The starting design is a 122-residue nanobody that sits across a sheet of superoxide reductase and the short helix near its N-terminus, using all three CDRs and part of its framework. Structures and binding effects here all come from computation, not measurement.

Target: MDFTTLMKSPEAEGKEKHVPVIERGSGHGGTHDNVVIVTIGKETPHPNTLEHHISWVELYGIKKENDQVIFIGRAEFTPTVTEPTATFKVLEMEQFKALGAVSYCNLHGLWKNTFEL

Starting nanobody: QVQLQESGGGLVQPGGSLTLSCAASGYINKIIIHGWFRQAPGKENEGVAAIIVISQTTTYADSVKGRFTISRDNAKDTVYLRMNSLKPEDTAIYYCASLVFRSSPLGEEEYWGQGTQVTVSS

This is the structural model for those sequences.
Amino acid sequence: MDFTTLMKSPEAEGKEKHVPVIERGSGHGGTHDNVVIVTIGKETPHPNTLEHHISWVELYGIKKENDQVIFIGRAEFTPTVTEPTATFKVLEMEQFKALGAVSYCNLHGLWKNTFEL
Amino acid sequence: QVQLQESGGGLVQPGGSLTLSCAASGYINKIIIHGWFRQAPGKENEGVAAIIVISQTTTYADSVKGRFTISRDNAKDTVYLRMNSLKPEDTAIYYCASLVFRSSPLGEEEYWGQGTQVTVSS
């Protein structure tokens, strides 16, 4: 059995196109590290038409203490109007040891990534 | 460790309905997503439906949209697949699966049930 027929990971594509790329942003001046940026199509632009687009992305945190998964937020993207990128200001980011993201392409389904903090 | 047990498979006539259940046990508070998969004889496995546990977001394969509904009872840690308007093409072994984000080392782990047969007789 193969979970990748439902949700794909970075290994399923050679150049990033569907995988949500998770990055830590910095505040003005680069000293406050509570910003998380999630971008789909960063390396290889994804189509952005009514027929083929990235519909949404969800961001999760994994807590240091007990591996509890916390839903951080969701961004929906309007095809032809919004580039598939989202920025989250994360409260108490030090509580997390990792972030996870899931994005959805209306033709190619769910895609996931993780980011170590 | 997560353990998954499917139930509810069986024989049904075309146009009929069936509900599959997947009971999860063990260390379940790390589960991110549950999925239902199916494998017909001589075919590759197909993801049919997914539910993201904490957000309740659902997705479906095009082949089952409008006919199948995935849901989760958080109190019972049980995921359901309600299948309506069944067709002979839906005949398959249906597997429940879950994905857990792992922190050490960072990655994911998959857990699978043993499968339950659904047969849609023509």

Numbering runs sequentially along each chain, not by an antibody scheme. The nanobody's framework and the base of CDR3 cover target Met1, Phe3 and Leu6. CDR2 lies over target Trp56, Glu58 and Tyr60, while CDR1 reaches target Asp67 and Val69. Below, changed residues belong to the nanobody and the partners they touch belong to the target. The parent is the best design so far.

Candidate 1 makes Ile32→Leu and Thr57→Ser. Ile32 touches Val69, while Thr57 rests on Trp56 and hydrogen-bonds to Glu58 and Arg74. Predicted affinity is about the same, so the parent stays. Leu32 moves to Tyr60, and Ser57 keeps threonine's partners, suggesting the methyl group is dispensable.

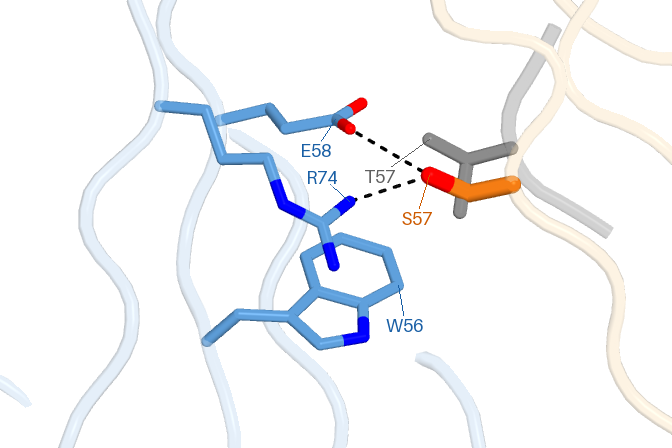
Thr57→Ser beside target Trp56, Glu58 and Arg74, with the old side chain gray, the new one orange and target residues blue. The close-ups each come from a single predicted structure, whose polar contacts are dashed; the discussion ignores those that don't recur across predictions.

Candidate 2 makes Ile52→Phe and Phe101→Trp. Ile52 lies against Trp56, Tyr60 and Val102, and Phe101 against Ile62, Gly100 and Thr114. My read is a large predicted gain in affinity, and this becomes the parent. Phe52 trades Tyr60 for Leu110, while Trp101 adds Tyr60 to its contacts. Larger aromatics plausibly cover this hydrophobic surface better, though the pair shares the credit.

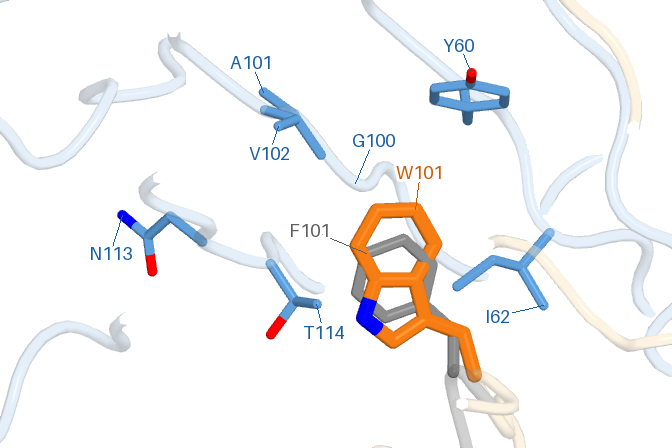
Phe101→Trp with target Tyr60, Ile62, Gly100 and Thr114.

Candidate 3 makes Ile54→Lys and Arg102→Tyr. Ile54 touches Tyr60, Val69 and Phe71, and Arg102 only grazes Asp67. The predicted outcome is a gain in affinity, making this the parent. Lys54 keeps Tyr60 and Val69, Tyr102 stays peripheral, and nanobody Asn29 gains a backbone hydrogen bond with target Val69. That bond may help, but the contacts don't reveal which change matters.

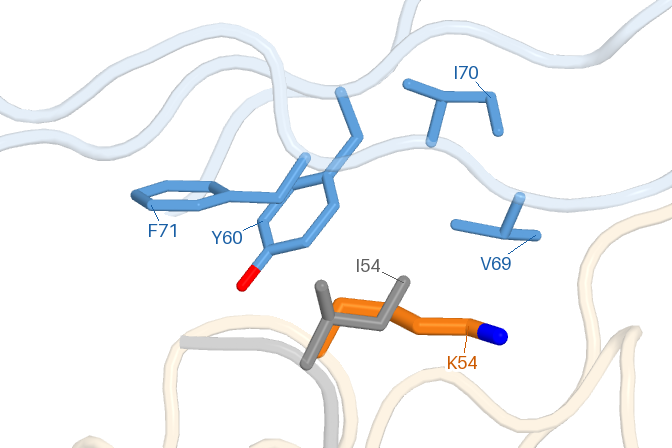
Ile54→Lys with target Tyr60, Val69 and Phe71.

Candidate 4 makes Lys30→Arg and Ser103→Gly. Lys30 forms a salt bridge with Asp67, while Ser103 hydrogen-bonds to Asp67 and touches Ile62 and Lys97. This leaves modelled affinity about as is, and neither change is kept. Arg30 preserves the bridge and adds a bond to Asn66's backbone. Gly103 bonds to Asp67 and Lys97 through its own backbone, perhaps compensating for the missing hydroxyl.

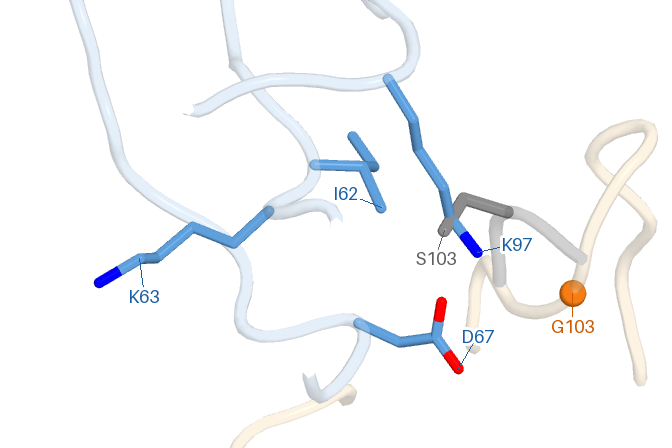
Ser103→Gly with target Ile62, Asp67 and Lys97.

Candidate 5 makes Lys54→Arg and Ala97→Asp. Lys54 lies along Tyr60 and Val69, and Ala97 against Phe3. I read this as a large loss in predicted affinity, so the parent stands. Arg54 adds Phe71 and a bond to Val69's backbone, but Asp97 contacts Leu6 instead of Phe3, and the framework's hydrogen bonds to target Thr5 disappear. I suspect the bigger, charged side chain disrupts that hydrophobic corner.

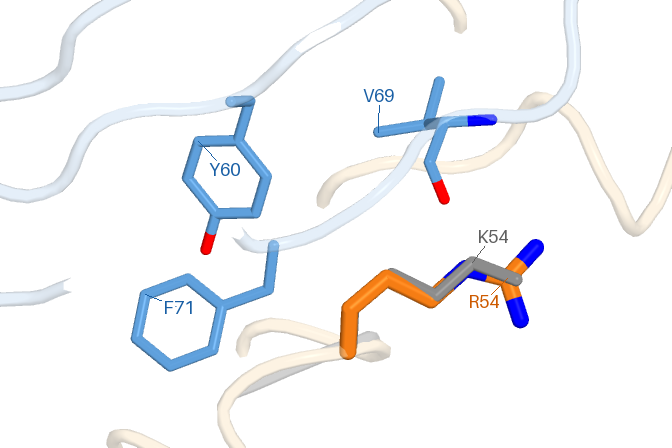
Lys54→Arg with target Tyr60, Val69 and Phe71.

Candidate 6 makes Leu99→Thr and Ser104→Thr. Leu99 sits against Phe3 and Lys112, and Ser104 hydrogen-bonds to Lys97. The prediction is a loss of affinity, and both are dropped. Thr104 keeps its bond, but Thr99 touches Met7 in place of leucine's partners. The shorter, more polar side chain probably covers Phe3 poorly.

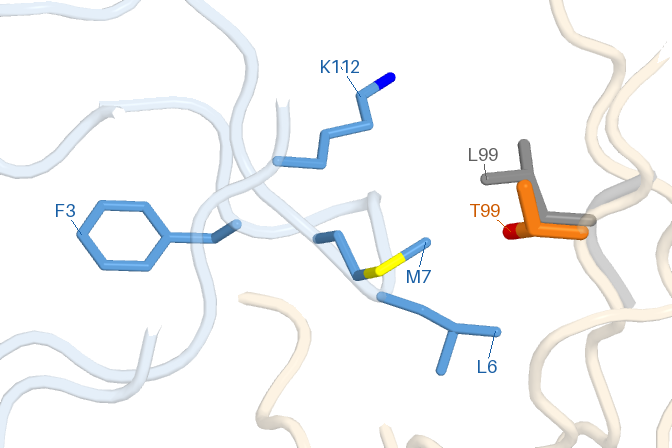
Leu99→Thr with target Phe3, Met7 and Lys112.

Candidate 7 makes Thr59→Phe and Trp101→Ser. Thr59 touches Tyr104 and Leu110, while Trp101 covers Tyr60, Ile62, Gly100 and Thr114. Computed affinity hardly moves, and the parent stays. Phe59 additionally reaches Leu6, whereas Ser101 merely brushes Ile62 and Val69. Either the phenylalanine offsets the lost ring, or Trp101 matters less than its contacts suggest.

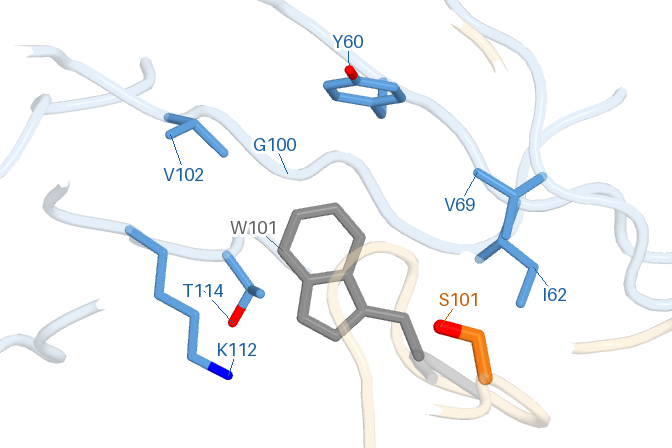
Trp101→Ser with target Tyr60, Ile62, Val69 and Thr114.

Candidate 8 makes Asn29→Ser and Phe52→Glu. Asn29 pairs backbones with Val69, and in this parent Phe52 nestles among Met7, Trp56, Val102 and Leu110. My read is a large drop in modelled affinity, so neither carries forward. Ser29 makes no lasting contact. Glu52 bonds to Tyr60 but loses Met7 and Val102 and sits close to Glu58. Lost hydrophobic contact and repulsion between the acids are likely costs.

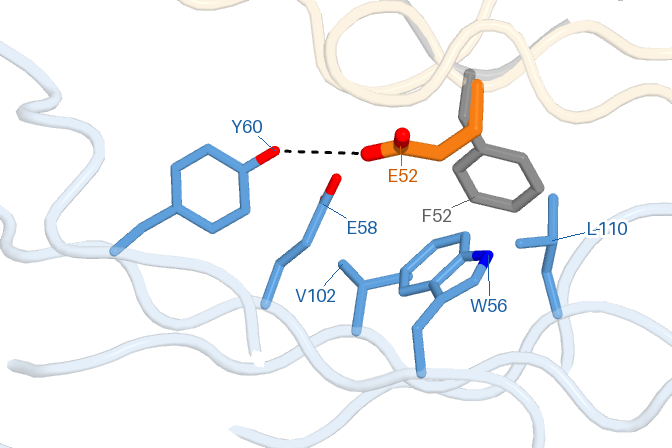
Phe52→Glu with target Trp56, Glu58, Tyr60 and Leu110, the old binder overlaid on the new pose.

Candidate 9 makes Asn29→Tyr and Thr59→Ile. Asn29 has its backbone bond with Val69, and Thr59 meets Tyr104 and Leu110. The predicted outcome is no real change in affinity, leaving the parent in place. Tyr29 keeps the bond and adds Asn66 and Gln68, while Ile59 retains threonine's partners. Extra bulk at these sites seems tolerated without being useful.

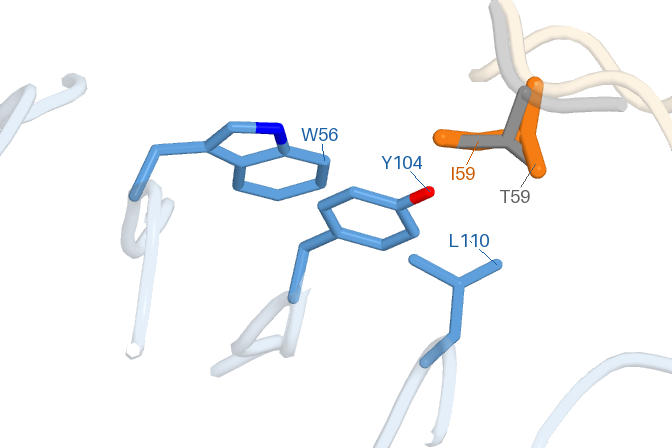
Thr59→Ile with target Trp56, Tyr104 and Leu110.

Candidate 10 makes Ser55→His and Glu108→Trp. Ser55 now hydrogen-bonds to Glu58 and Tyr60 and touches Phe71, and Glu108 forms a salt bridge with Lys112. This sharply weakens predicted affinity, and the pair is discarded. The pose shifts, with Trp108 against Gly100, Val102 and Lys112 and bonded to Asn113 and Thr114. Those contacts apparently cannot make up for losing the bridge and position 55's bond to Tyr60.

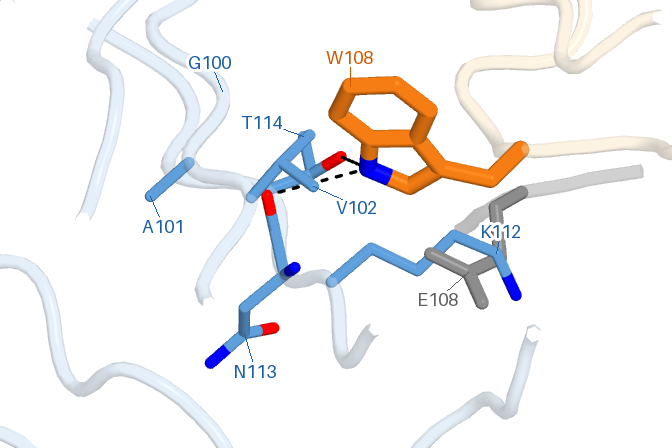
Glu108→Trp with target Gly100, Val102, Lys112 and Thr114, the old binder overlaid on the new pose.

Candidate 11 makes Ile33→Leu and Leu106→Ser. Ile33 touches Phe3 and Met7, and Leu106 touches Ala98, Thr114 and Glu116. I see no real difference in predicted affinity, so the parent remains. Leu33 keeps the same partners, while Ser106 comes away from the target, suggesting that Leu106 contributes little.

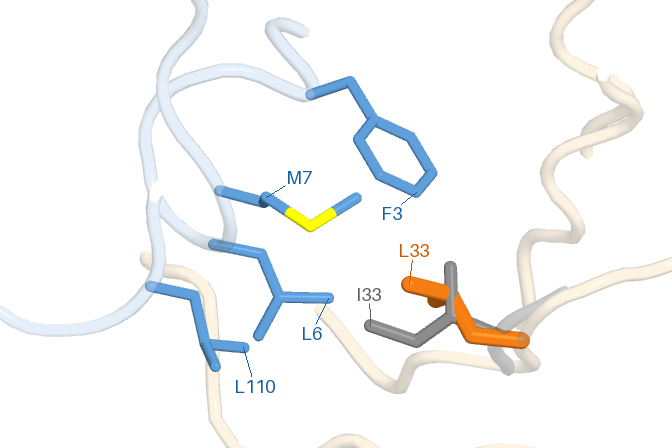
Ile33→Leu with target Phe3, Leu6 and Met7.

Candidate 12 makes Ser55→Thr and Ser103→Arg. Ser55 bonds to Glu58 and Tyr60, while Ser103 bonds to Asp67 beside Ile62 and Lys97. Affinity is predicted to fall, and neither is kept. Thr55 holds Glu58 but loses the Tyr60 bond, and Arg103 only skims Asp67 and Lys97. Both sites may lack room for a larger side chain to bond properly.

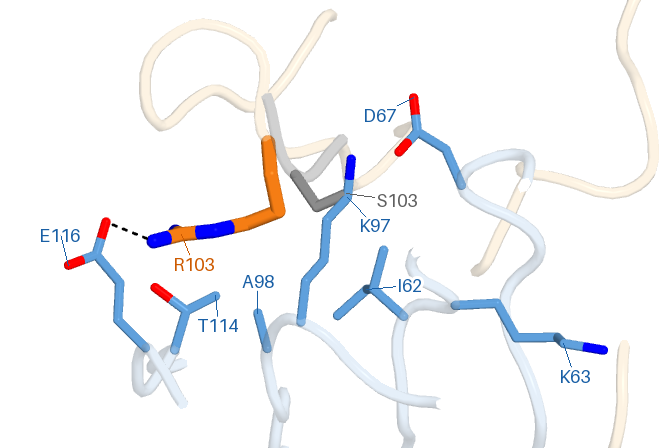
Ser103→Arg with target Ile62, Asp67 and Lys97.

Candidate 13 makes Ser55→Gly and Leu99→His. Ser55 links Glu58 and Tyr60, and Leu99 rests on Phe3 and Lys112. Modelled affinity weakens greatly, so the parent stays. Gly55 loses the hydrogen bonds, while His99 keeps leucine's partners and adds Met7. The missing hydroxyl is a likely cost, and a polar ring may also suit Phe3 less well.

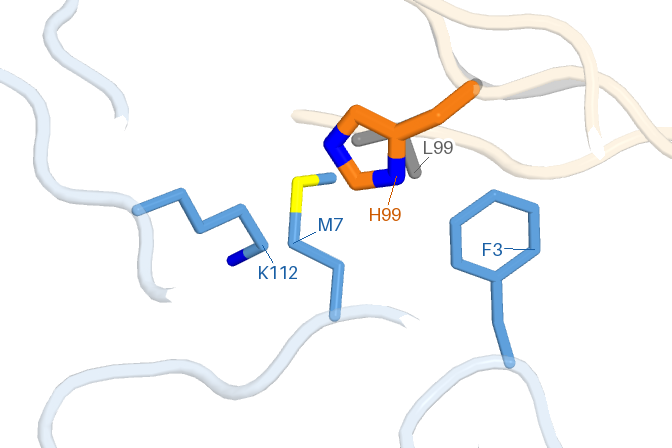
Leu99→His with target Phe3, Met7 and Lys112.

Candidate 14 makes Ile32→Tyr and Ser55→Thr. Ile32 touches Val69, and Ser55 bonds to Glu58 and Tyr60. My read is a loss in computed affinity, and both are dropped. Tyr32 moves to Met7, nanobody Asn29 loses its backbone pairing, and Thr55 again misses Tyr60. Threonine's recurrence makes it a suspect, although it is never tested alone.

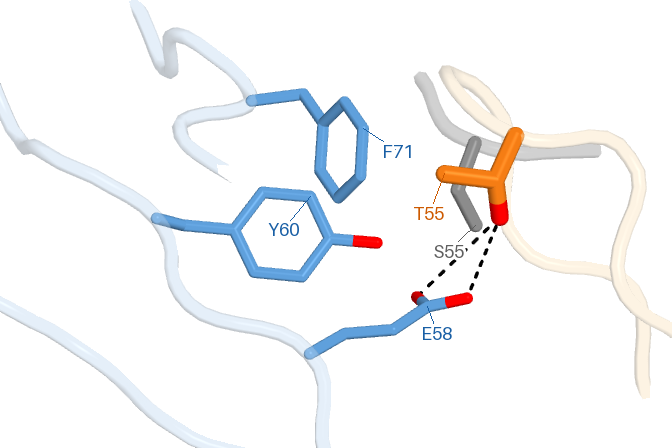
Ser55→Thr with target Glu58, Tyr60 and Phe71.

Candidate 15 makes Phe52→His and Thr59→Asn. Phe52 contacts Met7, Trp56, Val102 and Leu110, and Thr59 contacts Tyr104 and Leu110. The predicted outcome is a large loss of affinity, and the parent stands. No reliable binding arrangement emerges, so the new contacts can't be read. Putting polar groups at both sites may undermine the hydrophobic patch around target Leu110.

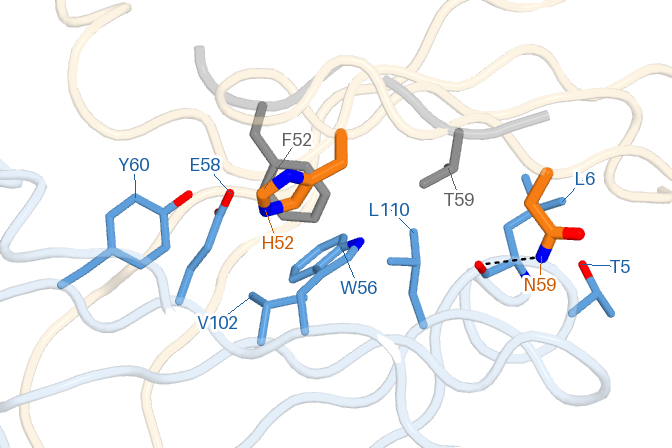
Phe52→His and Thr59→Asn with target Trp56, Val102 and Leu110.

Candidate 16 makes Ile33→Leu and Leu106→Tyr. Ile33 meets Phe3 and Met7, while Leu106 meets Ala98, Thr114 and Glu116. Predicted affinity is essentially unchanged, as is the parent. Leu33 again preserves its contacts, and Tyr106, like serine, finds no stable partner. Position 106 seems indifferent to size.

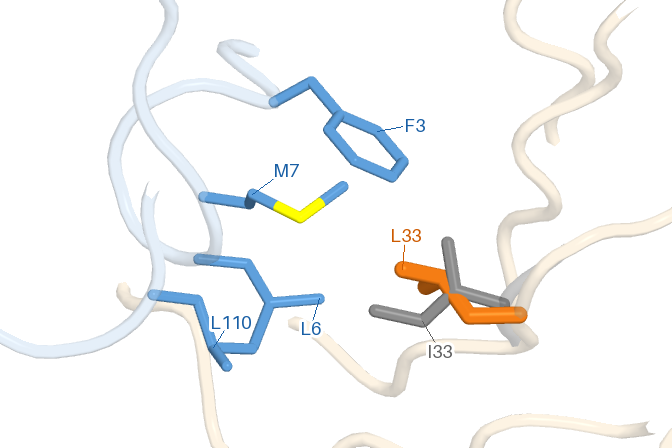
Ile33→Leu with target Phe3, Met7 and Leu110.

Candidate 17 makes Ser55→Asn and Glu108→His. Ser55 bonds to Glu58 and Tyr60, and Glu108 pairs with Lys112. I read a large predicted loss here, so neither carries forward. Asn55 keeps Glu58 without Tyr60, and His108 touches Lys112 without a salt bridge. Staying near a partner appears insufficient when the specific bond is gone.

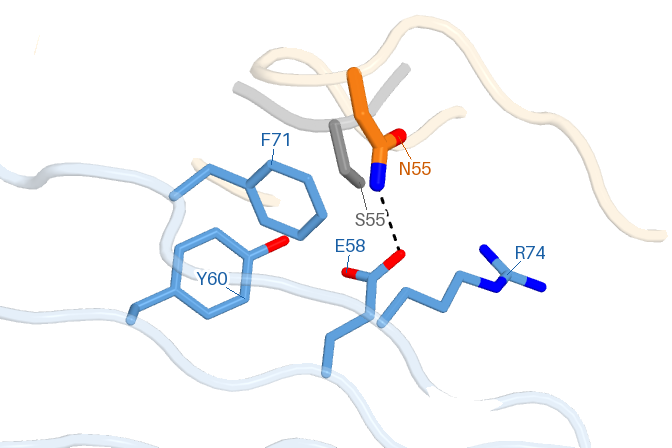
Ser55→Asn with target Glu58, Tyr60 and Phe71.

Candidate 18 makes Ile32→Leu and Leu106→Tyr. Ile32 rests on Val69, and Leu106 on Ala98, Thr114 and Glu116. The prediction is about the same affinity, and the parent remains. Leu32 switches to Tyr60 and Tyr106 stays disengaged. Nanobody Ser103 also loses its contacts, hinting that this stretch of CDR3 carries little load.

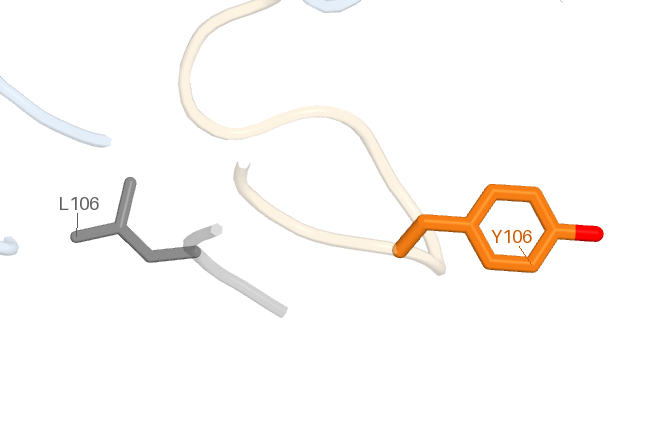
Leu106→Tyr, the old binder overlaid on the new pose, with no target residue near enough to draw.

Candidate 19 makes Ala97→Val and Glu108→Ser. Ala97 touches Phe3, and Glu108 forms its salt bridge with Lys112. This greatly weakens modelled affinity, and both are dropped. Ser108 offers Lys112 a hydrogen bond but no opposite charge. Val97, like aspartate, contacts Leu6 instead of Phe3, and nanobody Asn45 loses contacts with target Met1 and Asp2. Crowding at 97 and the lost charge could both contribute.

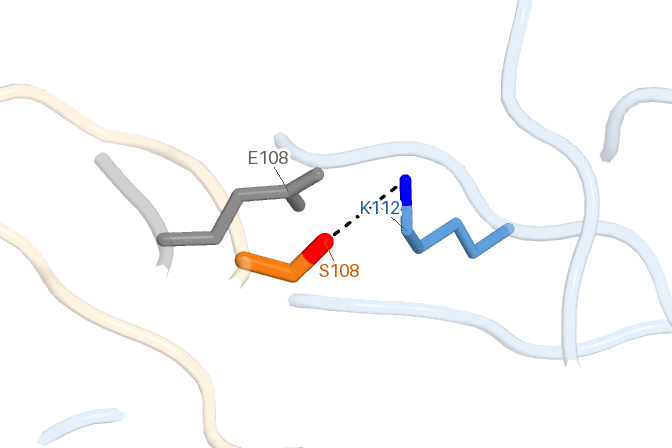
Glu108→Ser with target Lys112.

The best design overall is candidate 3, carrying Ile52→Phe, Ile54→Lys, Phe101→Trp and Arg102→Tyr. Its predicted binding is far better than the start's, and its interface is modelled with confidence.

Final nanobody: QVQLQESGGGLVQPGGSLTLSCAASGYINKIIIHGWFRQAPGKENEGVAAIFVKSQTTTYADSVKGRFTISRDNAKDTVYLRMNSLKPEDTAIYYCASLVWYSSPLGEEEYWGQGTQVTVSS

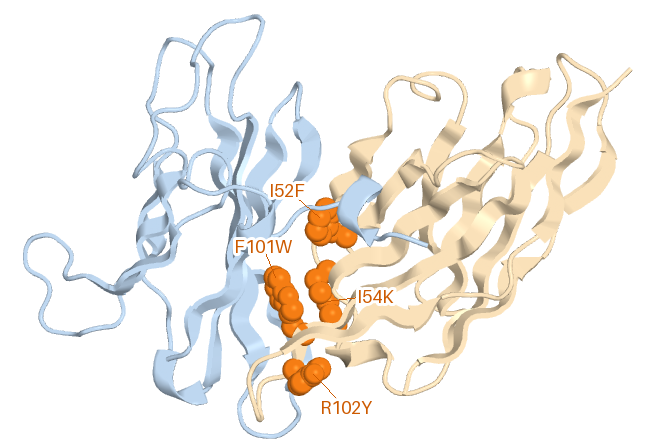
The final complex, with the target pale blue, the nanobody pale orange and side chains that differ from the start as orange spheres.

Since changes always come in pairs, what this target wants is inferred from recurring patterns. The predictions favor a hydrophobic aromatic at nanobody position 52, against target Trp56, Val102 and Leu110. They favor serine at 55, the only residue tried there that bonds to both target Glu58 and Tyr60, and glutamate at 108 opposite target Lys112. Around target Phe3, they favor a small alanine at 97 and a hydrophobic leucine at 99, with the framework's contacts to the target's N-terminus intact.

Lys54 and Tyr102 are worth keeping together, while the need for Trp101 is less certain. Nanobody position 106 looks permissive, 59 accepts larger hydrophobes, and 30, 32, 33 and 57 tolerate close substitutes. The predictions argue against acidic or polar residues at 52, polar ones at 99, extra bulk at 97, replacing Ser55, and removing the negative charge at 108.